Interviewer: Our target is an Activator of Hsp90 ATPase homologue 1/2-like C-terminal domain-containing protein. The binder covers a helix, neighboring strands and loops, a surface of hydrophobic side chains bordered by acidic ones.

The target sequence is MSTEQYTLTMSREFDAPREKVFEAWMEPDKLTRWFGPAEVDAPREQIIVEPRVGGIWQVVMVWSDENGEQSAPIEATISELNSPALLVAQAKAAPDADHEYEEMHLEFEDLNGRTRMNLKQGPFASEEWVEMTRDGWGTSFDKLDALLAG

The starting 92-residue minibinder is DDDDDDEEVAELVARYRRLLQAPAYGFFFGGQPLSEAVEKLSPKARKRAKKALRKLRREYARDYRIAKKAMKKLKGGRGALRKLLRKVLKKQ

How does it sit?

Designer: Its loop around F27 lies among the target's hydrophobic residues, while its third helix runs past target D96 and the helix bearing W129. Every structure and binding outcome here is computed, not measured.

Interviewer: The first trial makes binder mutations F29Q and K50R. Loop residue F29 grazes target A94, and K50, in the third helix, rests on P95. Would this variant outcompete the starting design?

Designer: Plausibly not; they look evenly matched. R50 hydrogen-bonds to the target's P95 backbone, but binder F27 loses hydrophobic contacts, perhaps offsetting that.

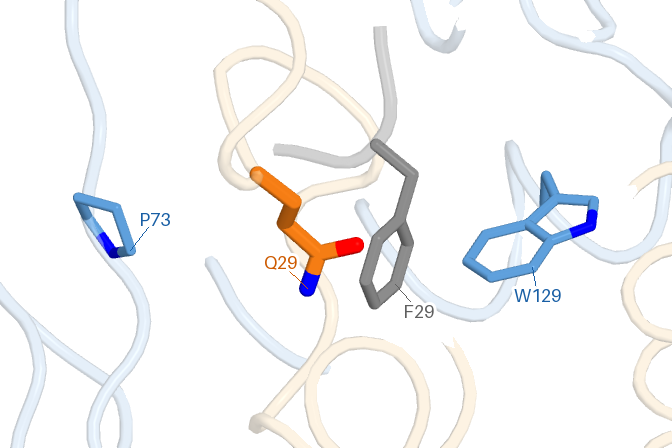
F29Q near target P73 and W129, with the old binder overlaid on the new pose; old side chains are gray, new ones orange and target residues blue. Each close-up shows one of several predicted models, with close polar atoms joined by dashes; the text follows the consensus of the predictions, so the two can differ.

Interviewer: Next come A24V, F27L, F28Y and R54Q. The three loop residues touch target M61, the P37/W137 patch and I74, respectively; R54 engages D96 and D98. Do these help or hurt?

Designer: Neither, by prediction. V24 adds contact with target V40 and W63, while Y28 leaves I74 and neutral Q54 gives up the D98 salt bridge. The changes may cancel.

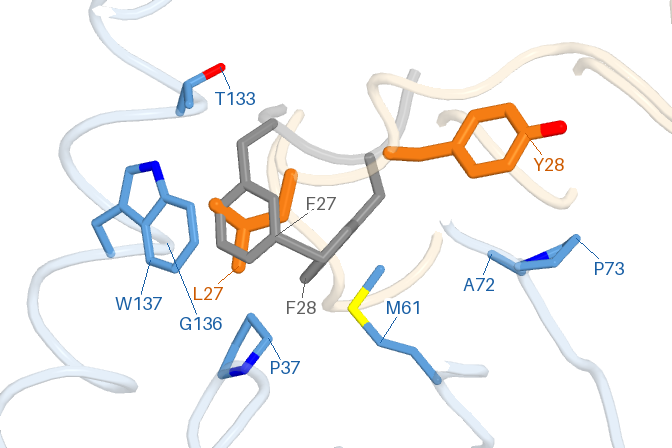
F27L and F28Y near target P37, M61, P73 and W137.

Interviewer: L34, in the second helix, and K50 both lie against target P95. What is your best estimate: do L34K and K50E strengthen, weaken or preserve binding?

Designer: They weaken it greatly, by this estimate, and no reliable pose emerges. Burying charge against proline, or bringing glutamate near target D96, could be responsible.

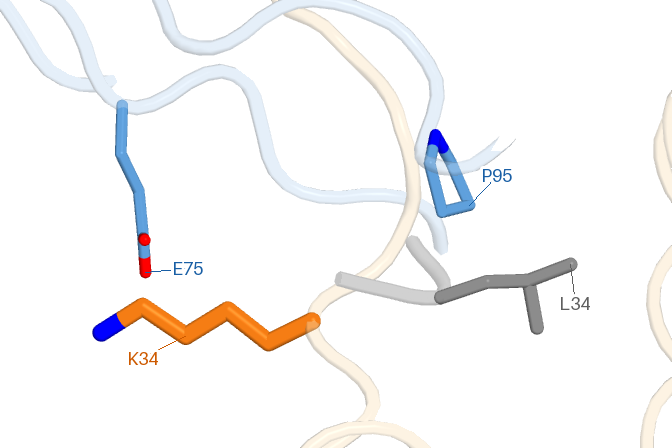
L34K near target E75 and P95, with the variant overlaid on the earlier pose.

Interviewer: Loop residue G31 skims target K92 through P95, and Y60, in the third helix, covers W129 and M132. Would G31D with Y60I outcompete the starting design?

Designer: Yes, plausibly by a wide margin, and it becomes the current lead. I60 keeps both partners and D31 finds no stable one, so the contacts don't explain the gain.

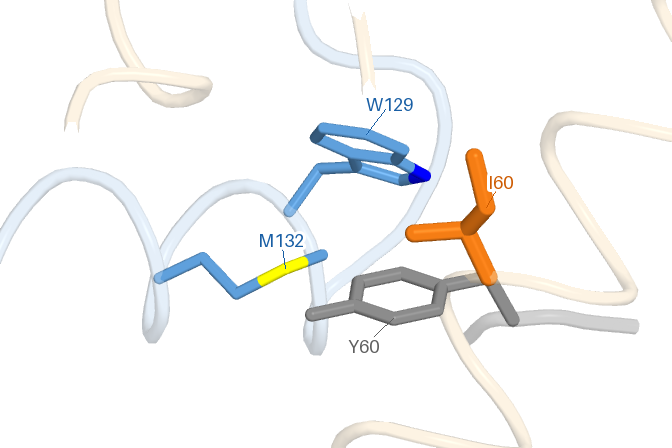
Y60I beside target W129 and M132.

Interviewer: Y16, in the first helix, brushes target A94 and D96, while L34 meets P95. Do Y16R and L34I help or hurt?

Designer: They hurt, in the model. R16 finds no lasting partner, and I34 still meets P95. Its branched shape might fit less well, but either mutation could be responsible.

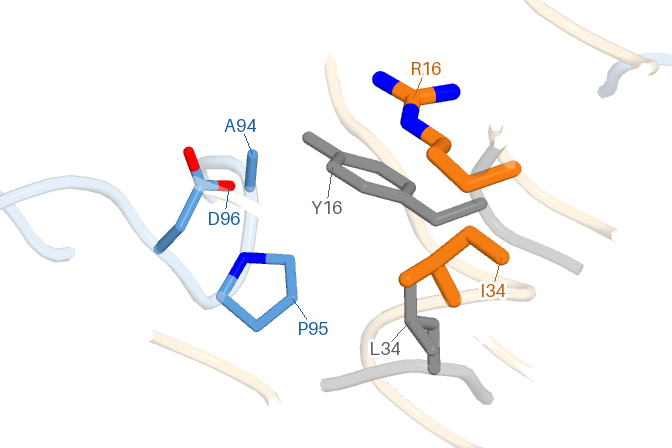
Y16R and L34I near target A94, P95 and D96.

Interviewer: F28 now leans on target W129, and R65, in the third helix, pairs with E128. What is your estimate for F28N with R65Y?

Designer: Binding weakens, by this estimate. Polar N28 leaves W129, and Y65 touches E128 without a salt bridge. Both losses probably matter.

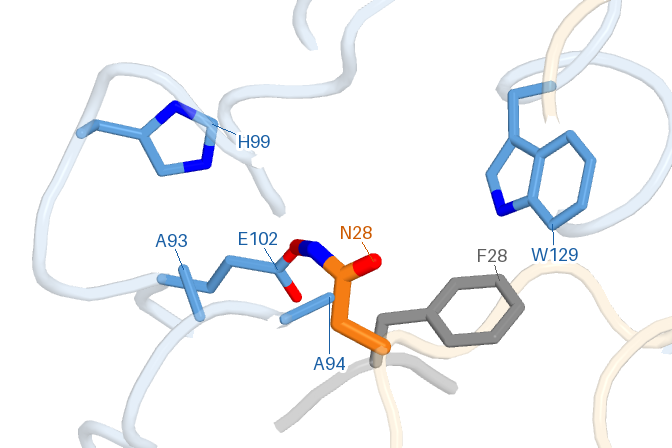
F28N near target A94, E102 and W129.

Interviewer: Loop residue A22 touches target W63; K50 touches P95 and D96. Would A22S with K50R beat the current lead?

Designer: Plausibly not; they look level. S22 stays on W63, and R50 trades its D96 contact for a hydrogen bond to the P95 backbone, apparently an even exchange.

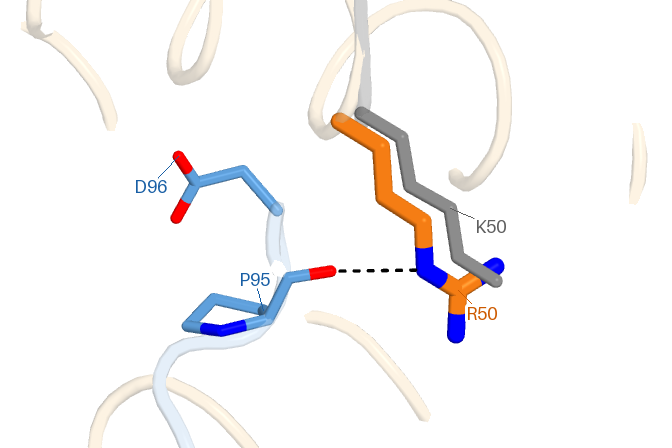
K50R beside target P95 and D96.

Interviewer: Y16 lightly touches target A94 and D96. Y64, in the third helix, spans E128, E131 and M132 and hydrogen-bonds to D135. Do Y16H and Y64R help or hurt?

Designer: They are predicted to hurt badly, with no trustworthy pose. Despite the nearby acids, arginine may be a poor substitute for a flat ring, though H16 could contribute.

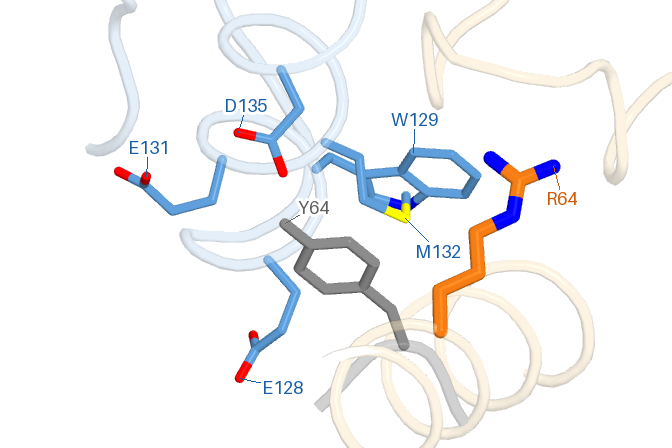
Y64R near target E128, E131, M132 and D135.

Interviewer: How do you estimate L53M with Y64Q? L53, also in the third helix, contacts target D96, and Y64 has those same partners.

Designer: Modelled binding weakens. M53 adds target P95, but Q64 retains only M132, which suggests the missing ring is the cost.

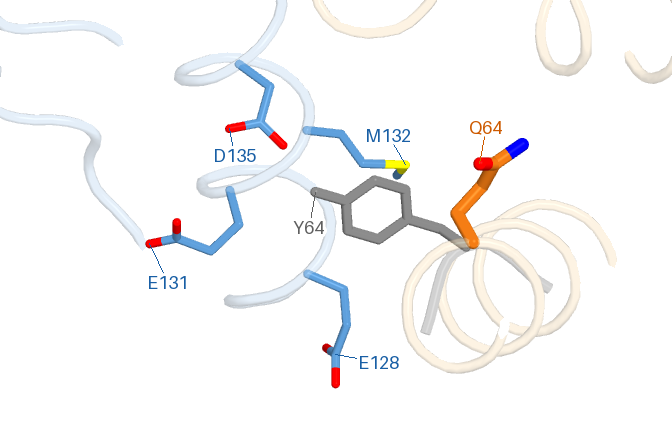
Y64Q near target E128, E131, M132 and D135.

Interviewer: A22 sits on target W63, and Q32, early in the second helix, grazes E75. Would A22S with Q32P outcompete the current lead?

Designer: Yes, plausibly, and both carry forward. S22 keeps W63 and P32 only brushes A94, but binder D31 gains a backbone hydrogen bond with target K92. Since A22S brought no gain alongside K50R, proline may be the cause, perhaps by steadying the helix's start.

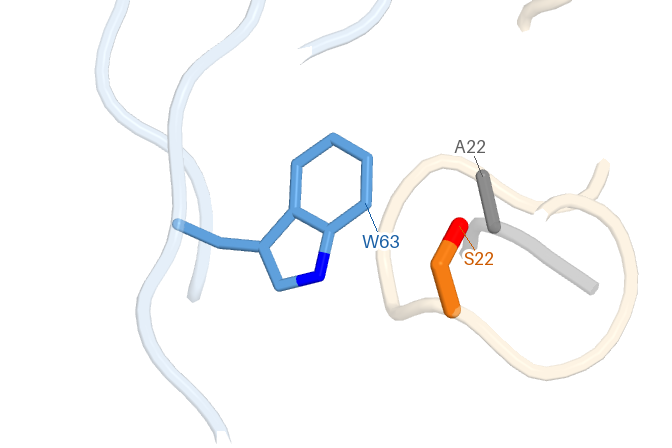
A22S beside target W63.

Interviewer: Consider L20W, F28L, A61E and Y64F. L20 touches target W129, F28 now skims A72 and Q121, and A61 and Y64 lie along the target helix at E128. Help or hurt?

Designer: Neither, as computed. W20 keeps W129, L28 stays loosely engaged, and E61 gains hydrogen bonds but approaches like-charged E128. F64 keeps its packing without the D135 hydrogen bond, hinting that the ring matters more than the hydroxyl.

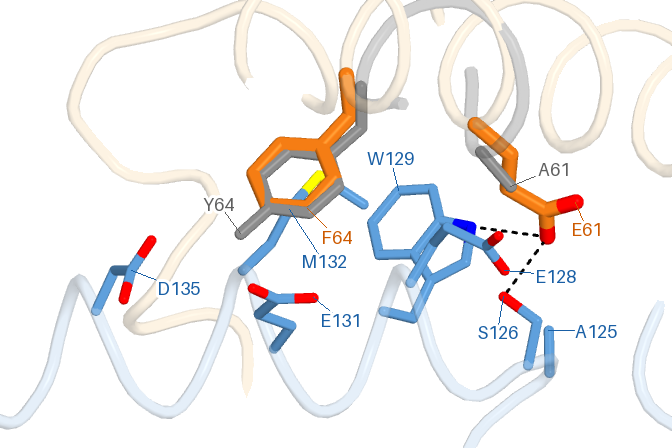
Y64F and A61E near target S126, E128, W129, M132 and D135.

Interviewer: F29 now lies across target strand residues including I74, A91 and M104. R57, in the third helix, pairs with D96 and contacts A125 and W129. Your estimate for F29W with R57A?

Designer: Binding weakens sharply, by this estimate. A57 scarcely reaches D96 or W129, likely removing a link between two target patches. Bulkier W29 also sheds contacts and may disturb the loop.

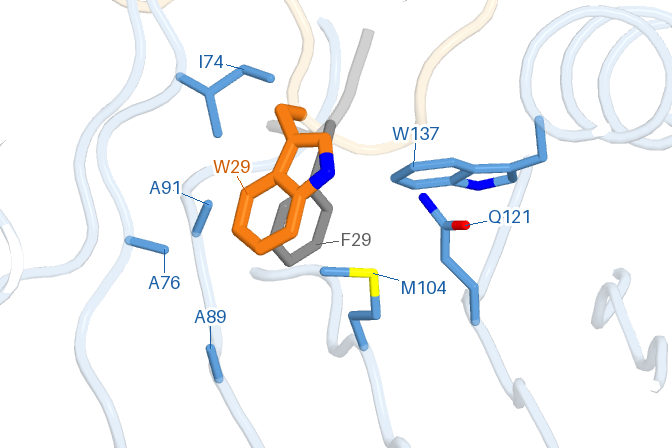
F29W near target I74, A89, A91 and M104.

Interviewer: Would F29Q, K50R, I60G and A80K together beat the current lead? F29 covers those strands, K50 meets target P95 and D96, I60 meets W129 and M132, and A80, in the fourth helix, has no regular partner.

Designer: No, plausibly they would lose. The pose shifts, and Q29 and R50 form hydrogen bonds, but G60 and K80 hold nothing. Glycine probably costs both packing and helix stability.

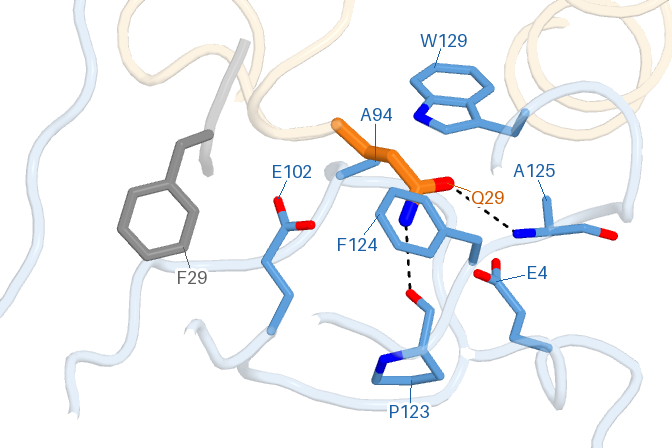
F29Q near target E102, P123, F124 and W129, with the old binder overlaid on the new pose.

Interviewer: F27 nestles among target F35, P37, M61 and W137, and I60 contacts W129 and M132. Do F27V and I60W help or hurt?

Designer: They hurt, by prediction. Smaller V27 loses F35, among other contacts. W60 keeps its partners but may crowd binder Y64, which loses target E128.

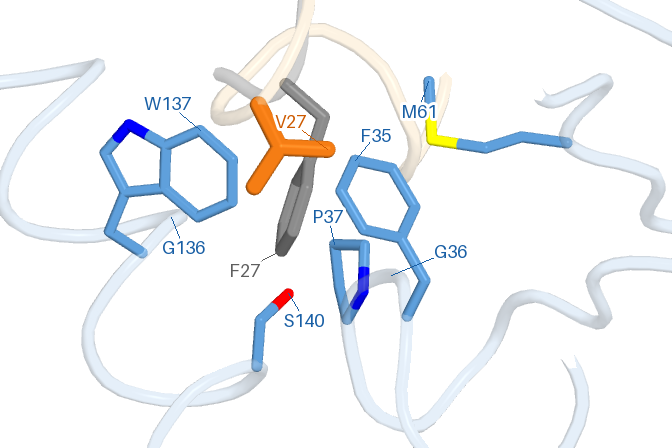
F27V near target F35, P37, M61 and W137.

Interviewer: What is your estimate for F29Q, G30P, K50R and I60T? G30's backbone hydrogen-bonds to target E102; the others still meet the strands, P95 and W129, respectively.

Designer: Predicted binding weakens. P30 has no amide hydrogen to donate, and both it and Q29 make only glancing contact, so the loop may be distorted. R50 bonds to the target backbone, and T60 keeps its partners, though with a more polar side chain.

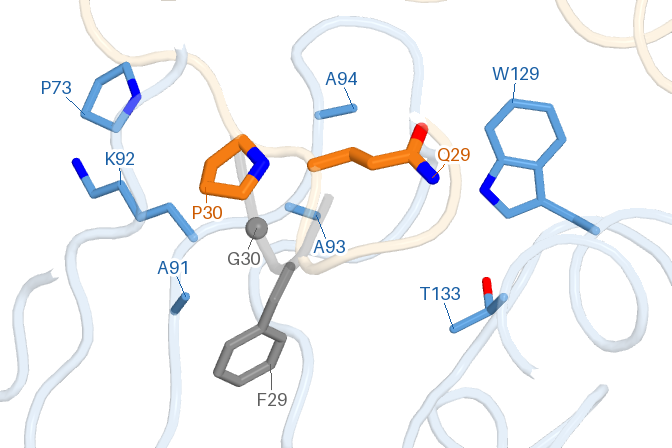
F29Q and G30P near target P73, A94 and W129.

Interviewer: R54 hydrogen-bonds to the target's D96 backbone and pairs with D98. R86, in the fourth helix, brushes target E39. Would R54K with R86K outcompete the current lead?

Designer: Plausibly not; they look evenly matched. K54 keeps the salt bridge without the hydrogen bond, and K86 loses a marginal contact. Neither arginine seems essential.

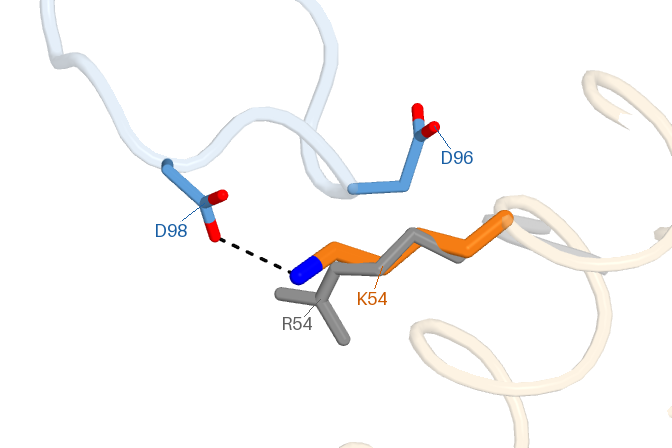
R54K beside target D96 and D98.

Interviewer: Take Y16Q, F27I, F29Q and L53M. Y16 now has no stable partner, F27 occupies the target's W137 patch, F29 covers the strands, and L53 touches D96. Help or hurt?

Designer: They help, by prediction, and all carry forward. Q16 hydrogen-bonds to target D96, and M53 adds P95. I27 keeps hydrophobic packing and bonds through its backbone to Q121. Q29 hydrogen-bonds to E102 and the P123 backbone, while binder F28 settles on target I74 and M104. The loop seems better seated, but F29Q brought no gain in earlier combinations, so the credit stays with the set.

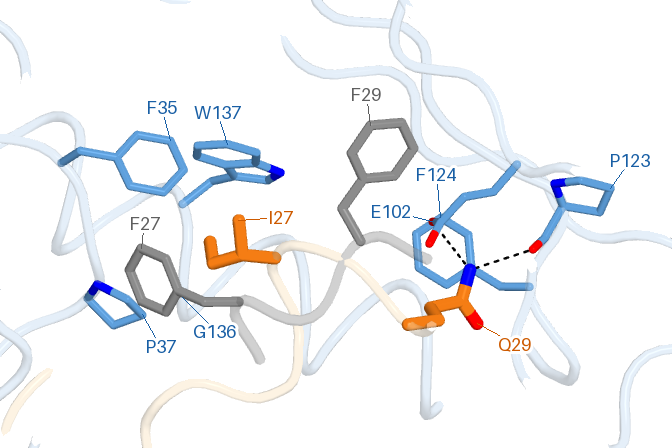
F27I and F29Q near target F35, P37, E102, P123, F124 and W137.

Interviewer: Which design is best overall?

Designer: That one, with a confidently modelled interface and predicted binding far better than the start. It carries Y16Q, A22S, F27I, F29Q, G31D, Q32P, L53M and Y60I.

Its sequence is DDDDDDEEVAELVARQRRLLQSPAYGIFQGDPPLSEAVEKLSPKARKRAKKAMRKLRREIARDYRIAKKAMKKLKGGRGALRKLLRKVLKKQ

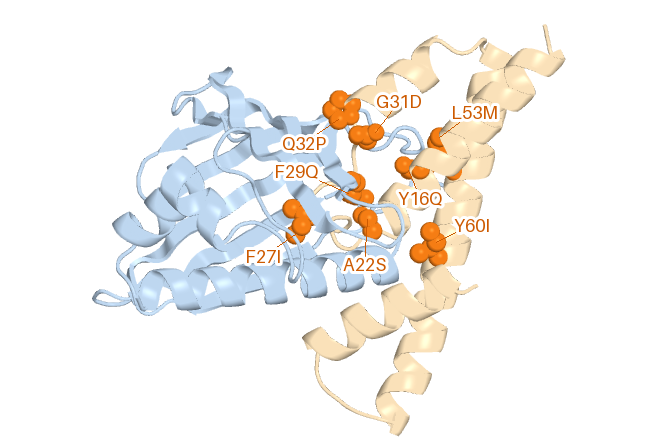
The final complex, with the target pale blue, the binder pale orange and side chains differing from the start as orange spheres.

Interviewer: What does this target want from a binder?

Designer: The predictions favor a closely fitted loop: a sizable hydrophobic residue at binder position 27 against target P37 and W137, another at 28, and glycine at 30. Glutamine at 29 suits target E102 in the right surroundings, and proline is favored at 32.

Along the target helix, they favor isoleucine at binder position 60, an aromatic ring at 64, and arginines at 57 and 65 for target D96 and E128. Around target P95 and D96, they favor leucine at 34, a positive charge at 50 and, tentatively, Q16 and M53.

They disfavor new charges against target P95, proline at binder position 30, removing the ring at 64, and cutting back 57 or 60. Because the mutations came in groups, each preference remains an inference.